Researcher: The target is a low molecular weight protein arginine phosphatase from Bacillota. What is the site like?

Modeller: It consists mostly of loops, with a small contribution from helices.

Researcher: Here is the target sequence: MVKKKVIFVCTGNTCRSSMAQALAENILQQMDTSELEIEIASAGTTALPGMPAAENAIKVLSSMGIDLKGHSASLLTPEDVQSADLILTMTGMHRRQVRSMVPGCENKIFTLAEYARVGADVPDPIGGPEETYRACAREMQTMVKQALQEFLYREKKDKPD

The starting design, a 63-residue minibinder, is: QQSKYQTSKHFFLAIDYYIEKFSEFGVIKKAEKLEKLKKKALDNPAPEYFEEYYKEIAKILRQ

The predicted pose of the binder on its target:
Amino acid sequence: MVKKKVIFVCTGNTCRSSMAQALAENILQQMDTSELEIEIASAGTTALPGMPAAENAIKVLSSMGIDLKGHSASLLTPEDVQSADLILTMTGMHRRQVRSMVPGCENKIFTLAEYARVGADVPDPIGGPEETYRACAREMQTMVKQALQEFLYREKKDKPD
Amino acid sequence: QQSKYQTSKHFFLAIDYYIEKFSEFGVIKKAEKLEKLKKKALDNPAPEYFEEYYKEIAKILRQ
């Protein structure tokens, strides 16, 4: 088993990246990961450690059969950046922030949309109504699926036959 | 290493982010509570108080 780690990053780790992590974990269950063991995590550039996911994020994912109630926000550290195989940020601003934390790690840090080659920067739904979170989750689900497919393709391509 | 990233500078960045977002979406009572907390922190900025200020943000967000 080859262990790989993918980290989703937003500002607070209570809305976007928490949902992205849960969506990714759910989607991976339906994919052929072959001999890869993929760990999904999430963190925030300005997170308050220990914060639960936003109530509307929990409600939206619950309606999709995904339990987010156990989420606990993490502050992104340089050690997290160094240890990850791929970092997917919600926006270009987050990408710039993360790249500045650990010089030399730029080549594994992308926006979600950039890596997925679909969609755009993911706007922050916090403070908005449930429908704003639902739209965010739907858009992220598409991008996360494409990003995971791309990641698996690259990892399998790099393996010897 | 968590203490390196939970300074008063980090607190003010975080609280301003939440104030902006709740105001943008019209969640007025939470925004007002956060503004009161921000003022309390500006008036009493000794480093030893900020662990409690972080806990106060969390309580407001959970309401």

Modeller: All the structures and outcomes we discuss are computed, not measured. The starting design has no reliably predicted placement on the target. Each round is compared with the parent sequence, meaning the best design so far.

Researcher: What is the expected outcome of L13F/Y17N, in the binder's first helix?

Modeller: Binding is likely impaired, so the parent sequence stays. One swap adds an aromatic ring and the other removes one, but neither design docks convincingly, so contacts cannot explain the decline or assign it to either swap.

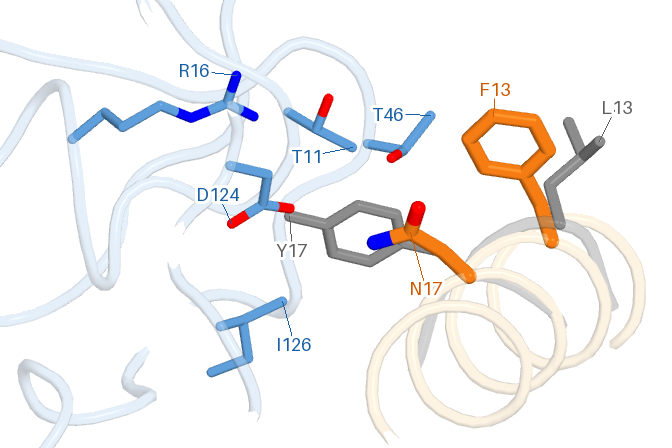
L13F/Y17N near target T11, R16, T46, D124 and I126, with old side chains gray, new ones orange and target residues blue, as in all the close-ups. Here and below, any dashes link polar atoms that lie close in one sampled model; the text counts only contacts that most of the models share.

Researcher: What is the predicted consequence of H10V?

Modeller: None. Trading a polar ring for a small hydrophobic branch in the first helix leaves the binder's placement just as uncertain. We keep histidine.

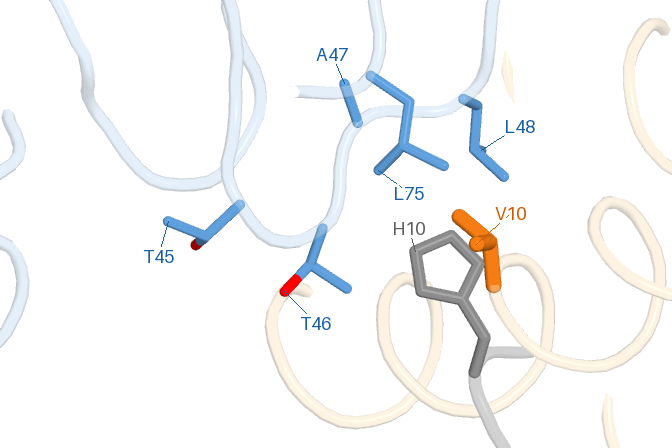
H10V beside target T46, A47, L48 and L75.

Researcher: Is predicted binding better after L13M?

Modeller: Not better; unchanged. Methionine is a more flexible hydrophobic side chain than leucine, but there is still no dependable interface to interpret. Leucine stays.

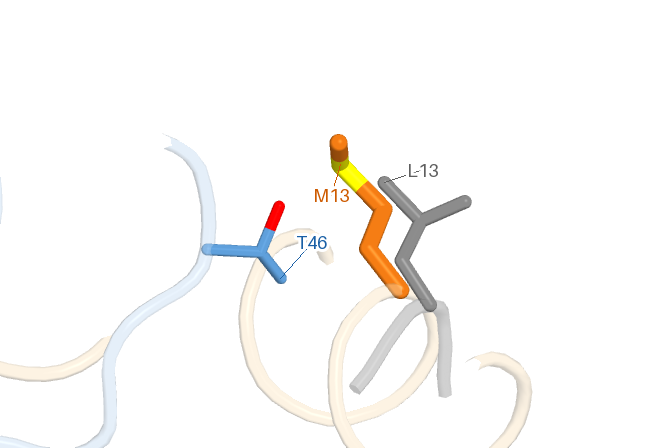
L13M with target T46.

Researcher: Should I expect Y54I, in the third helix, to leave binding intact or change it?

Modeller: Expect a change for the better. The binder now has a credible pose, in which I54 just grazes the target's L48. So faint a contact doesn't explain the gain, though the smaller side chain may let the helices settle differently. Y54I enters the parent sequence.

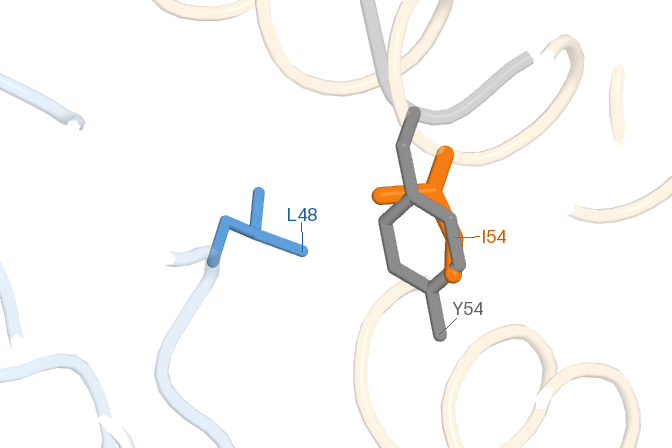
Y54I with target L48.

Researcher: Will L13E let the binder engage the target more strongly?

Modeller: No, about as strongly, by prediction. Leucine and glutamate both merely brush the target's T46, which may be why a charge is tolerated. Elsewhere, binder A14 gains contact with target L48, while binder Y17 loses its packing against target D124. The swap is not kept.

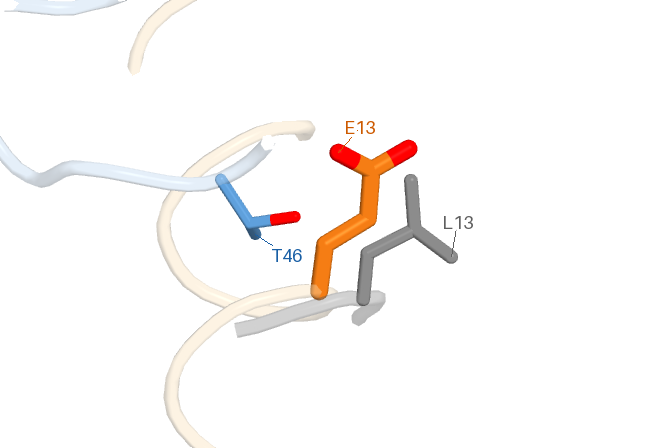
L13E with target T46.

Researcher: What is the expected outcome of A58K?

Modeller: Binding is likely much improved. In the third helix, alanine hardly reaches the target's L48 and M51. Lysine lies against both and forms a hydrogen bond to the backbone of target P49. Its long carbon stem and polar tip seem well matched to a loop offering hydrophobic side chains beside exposed backbone. A58K is carried forward.

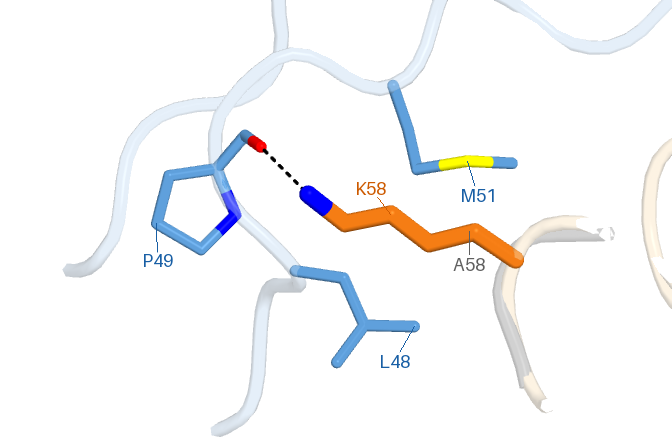
A58K with target L48, P49 and M51.

Researcher: Briefly, what is the predicted consequence of K21Y/F25Q?

Modeller: A steep decline. In the parent sequence, the first helix sets K21 against target D124 and I126, and F25 across target P125, I126, G127 and G128. The variant has no trustworthy pose. Glycines leave backbone open for a flat ring to cover, so losing phenylalanine could be costly, but tyrosine at 21 could also be responsible. Both are dropped.

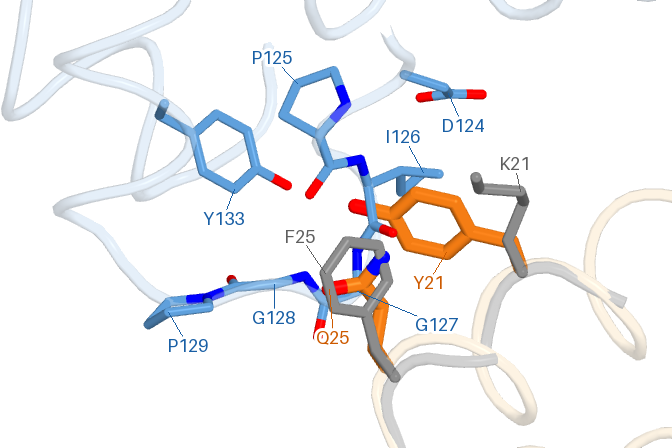
K21Y/F25Q, laid onto the earlier design's pose, with target D124 through P129 and Y133.

Researcher: Is predicted binding better after Y17L?

Modeller: No, it's far worse. Binder Y17 rests against target T11 and D124 and hydrogen-bonds to D124. With leucine, the binder no longer docks reliably. Leucine has neither the ring's reach nor a hydroxyl, which suggests that being hydrophobic is not enough here. Tyrosine stays.

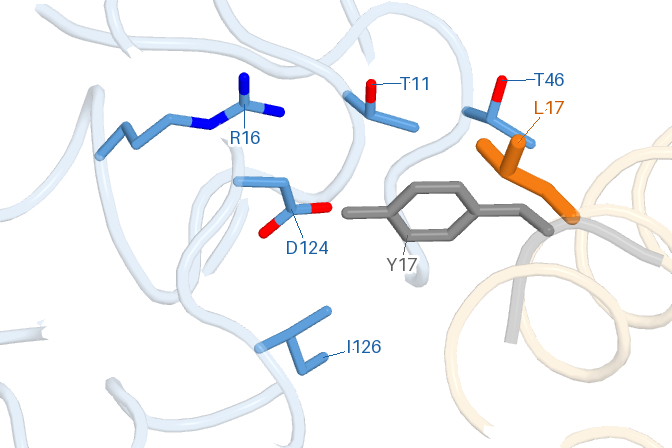
Y17L with target T11, R16, T46, D124 and I126.

Researcher: Should I expect K21Q/R62L to leave binding intact or change it?

Modeller: It should change it for the better. Binder Q21 keeps lysine's contacts with target D124 and I126 and adds a hydrogen bond to the I126 backbone, a natural role for an amide. In the third helix, R62 meets only target P52, whereas L62 meets M51 too, putting a hydrophobic side chain on a hydrophobic patch. Either swap could account for the gain, and both join the parent sequence.

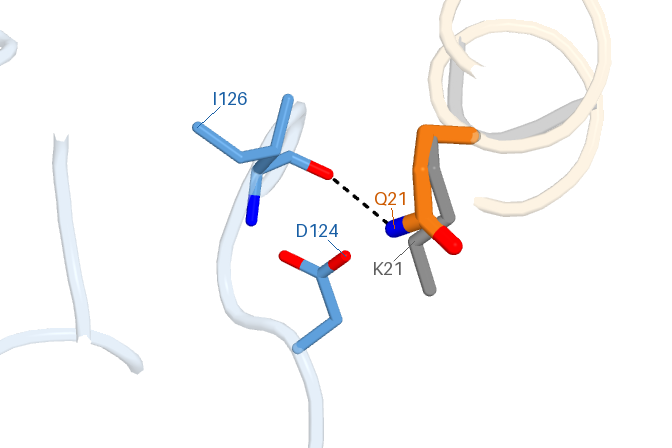
K21Q with target D124 and I126.

Researcher: Will Y18R let the binder engage the target more strongly?

Modeller: No, much less strongly, the prediction says. Binder Y18 leans on target I126, while arginine contacts target L48 instead, and binder Q21 loses its backbone hydrogen bond. New contacts from binder L13 to target T46 and binder F25 to target P125 don't compensate. The ring probably helps seat the first helix against I126, and we keep it.

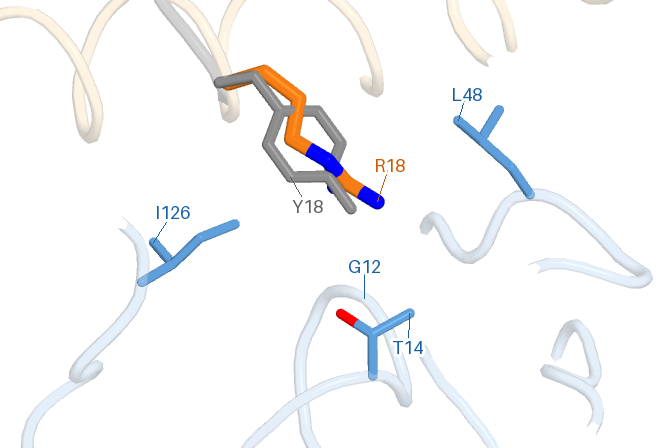
Y18R with target G12, T14, L48 and I126.

Researcher: What is the expected outcome of E51D?

Modeller: Binding is likely comparable. The swap shortens a side chain in the third helix while preserving its charge, and neither version makes lasting contact with the target. The parent sequence stands.

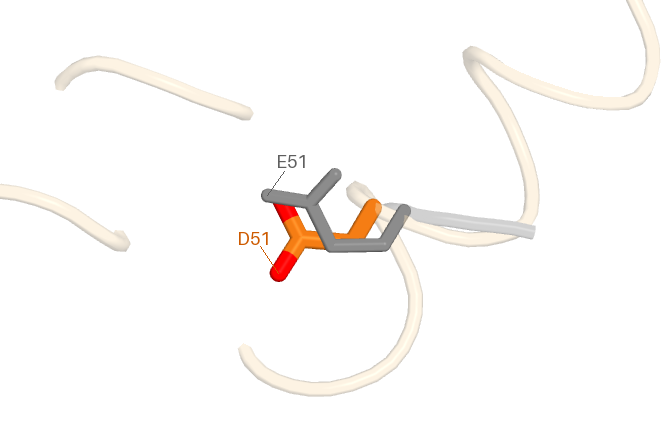
E51D, with no target residue close enough to be drawn.

Researcher: Briefly, what is the predicted consequence of Y17Q/I54S?

Modeller: A large decline. The parent sequence has Y17 on target T11 and D124, with a hydrogen bond to the latter, and I54 skimming target L48. The variant cannot be placed with confidence. Losing the ring fits the Y17L result, but serine also removes hydrophobic bulk from the third helix, so the effects can't be separated. Neither is kept.

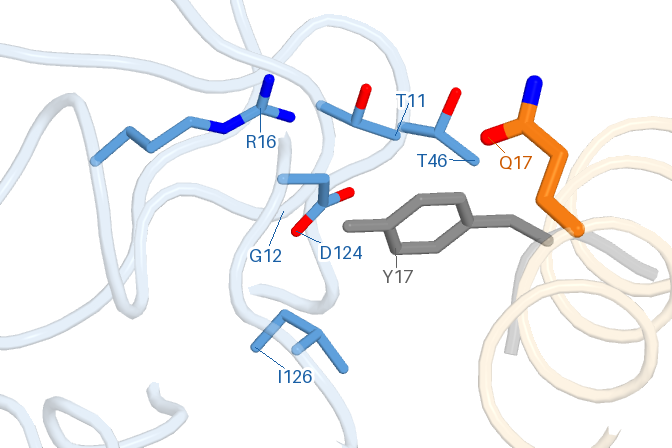
Y17Q, laid onto the earlier design's pose, with target T11, R16, D124 and I126.

Researcher: Is predicted binding better after F22Y?

Modeller: Not better; about the same. Either ring, projecting from the first helix, sits against target I126 and G127. The added hydroxyl finds no hydrogen bond to the target, so the ring appears to do the work. Phenylalanine stays.

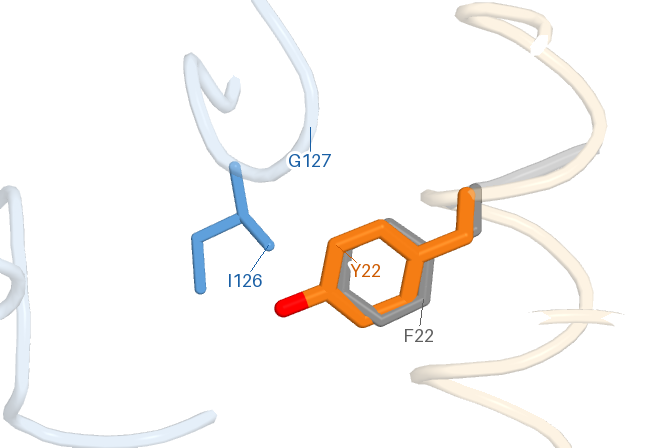
F22Y with target I126 and G127.

Researcher: Should I expect E24F/I57L to leave binding intact or change it?

Modeller: Expect it to change for the better. Binder position 24, in the first helix, has no consistent target contact either way, and position 57, in the third, presses on target L48 with both side chains. The contacts don't explain this gain. Leucine generally favors helices more than isoleucine does, but neither swap can be credited alone. Both are carried forward.

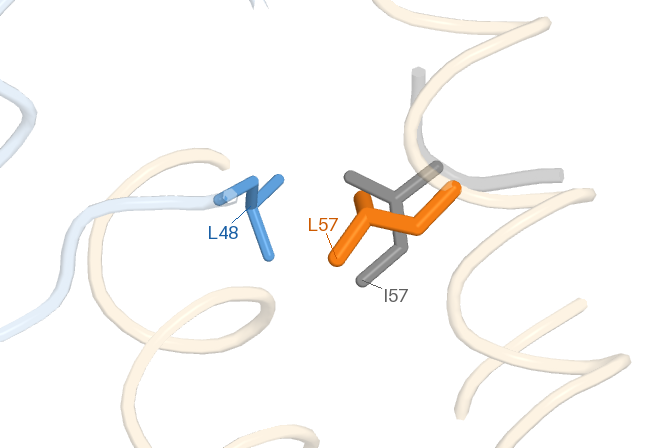
I57L with target L48.

Researcher: Will Q21Y/L57R let the binder engage the target more strongly?

Modeller: No, it is predicted to bind far less strongly. In the parent sequence, Q21 contacts target D124 and I126 and bonds to the I126 backbone, while L57 packs against target L48. The variant loses any clear pose. Tyrosine may be too bulky at 21, and arginine brings charge to a hydrophobic contact. Both rounds with Y21 include a second swap, so its own effect remains uncertain. The pair is discarded.

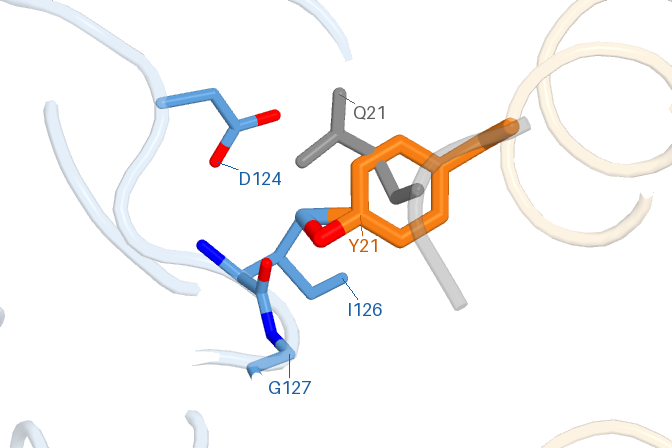
Q21Y with target D124, I126 and G127.

Researcher: What is the expected outcome of Y17F?

Modeller: Binding is likely impaired. Phenylalanine keeps the contacts with target T11 and D124 and adds I126, but lacks tyrosine's hydrogen bond to D124. Binder Q21 gains a bond to the D124 backbone, which isn't enough. Since the pose survives here but not with leucine, I infer that the ring helps position the binder and the hydroxyl adds to its hold. Y17 remains.

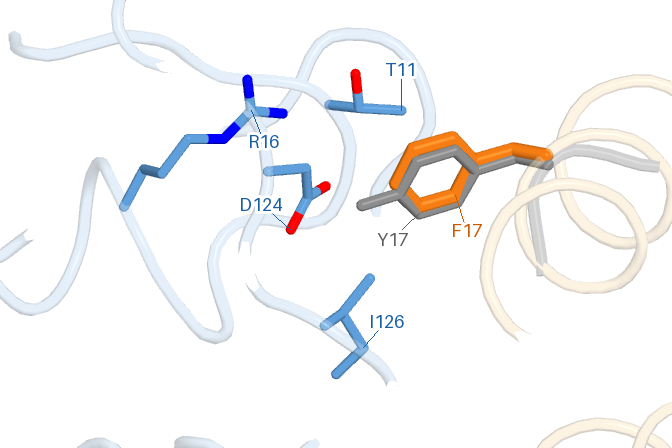
Y17F with target T11, R16, D124 and I126.

Researcher: What is the predicted consequence of F22Y/E51D?

Modeller: None. Binder Y22 still meets target G127, though it loses phenylalanine's contact with I126, and binder position 51 stays off the interface. Two swaps that are neutral separately are also neutral together, and the parent sequence is unchanged.

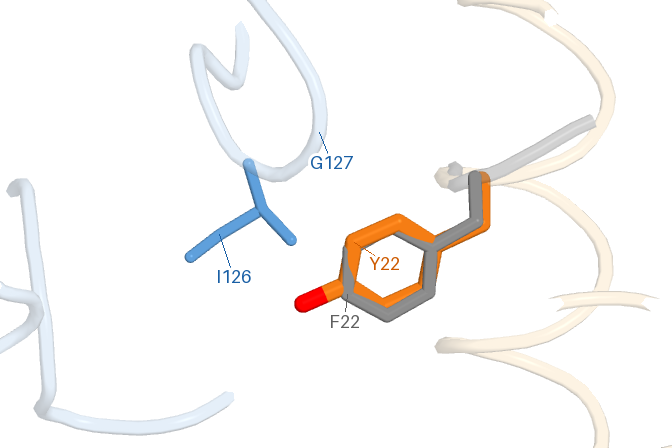
F22Y with target I126 and G127.

Researcher: Is predicted binding better after F12L/Q21G?

Modeller: No, it's much worse. Binder position 12, in the first helix, has no stable target contact before or after. G21 only grazes target I126 and G127, without glutamine's packing or hydrogen bond. Binder Y17 picks up target I126, but binder V27 loses target G127, and binder L57 and K58 both lose their packing on target L48. Glycine may loosen the helix as well as leave a gap, although F12L could disturb the fold too. Neither is kept.

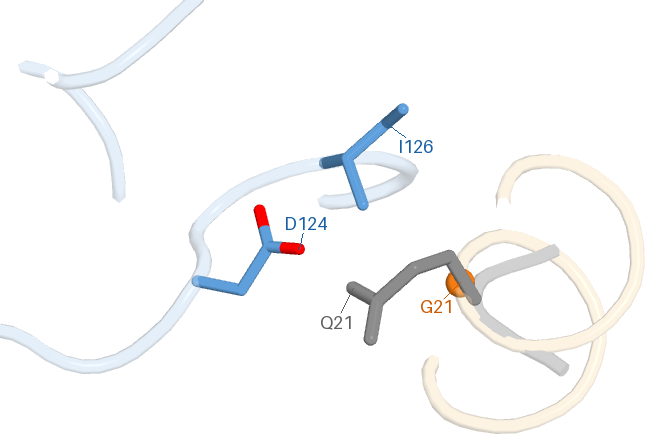
Q21G with target D124 and I126.

Researcher: Which design is best overall?

Modeller: The one carrying K21Q/E24F/Y54I/I57L/A58K/R62L. It has a confidently modelled interface and is predicted to bind far better than the start.

Its sequence is: QQSKYQTSKHFFLAIDYYIEQFSFFGVIKKAEKLEKLKKKALDNPAPEYFEEYIKELKKILLQ

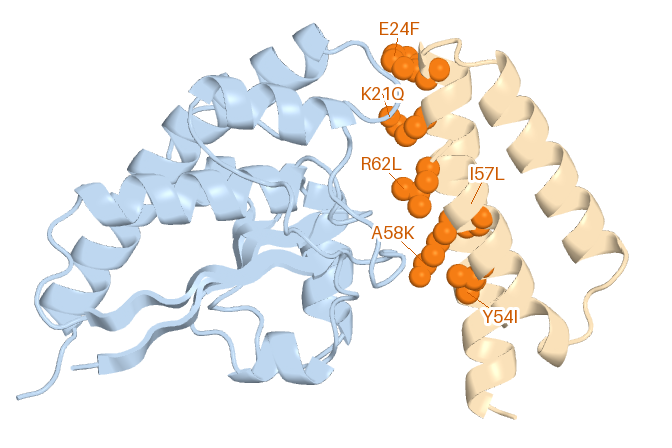
The whole final complex, with the target pale blue, the binder pale orange and side chains that differ from the start shown as orange spheres.

Researcher: What does this target want from a binder?

Modeller: The predictions favor covering two target loops. Along D124 to P129, they favor tyrosine at binder position 17, with its ring against T11 and a hydrogen bond to D124. Aromatic rings at binder 18, 22 and 25 cover I126 and the neighboring glycines, helped by binder V27 in a loop, while glutamine at binder 21 bonds to the I126 backbone.

Along target T46 to P52, they favor lysine at binder 58 for both packing and a backbone hydrogen bond, surrounded by leucines at 57, 61 and 62 against target L48, M51 and P52. Isoleucine is preferred to tyrosine at binder 54. Binder H10 and A14 also contact target L48, and H10 bonds to the target's A47 backbone, though its only swap comes before there is a reliable pose.

Binder positions 13 and 51 tolerate the single swaps tried, and 22 accepts either phenylalanine or tyrosine. The predictions argue against replacing Y17, even with phenylalanine, or putting arginine at 18. With less certainty, because these swaps come in pairs, they also disfavor tyrosine or glycine at 21, glutamine at 25, serine at 54 and arginine at 57.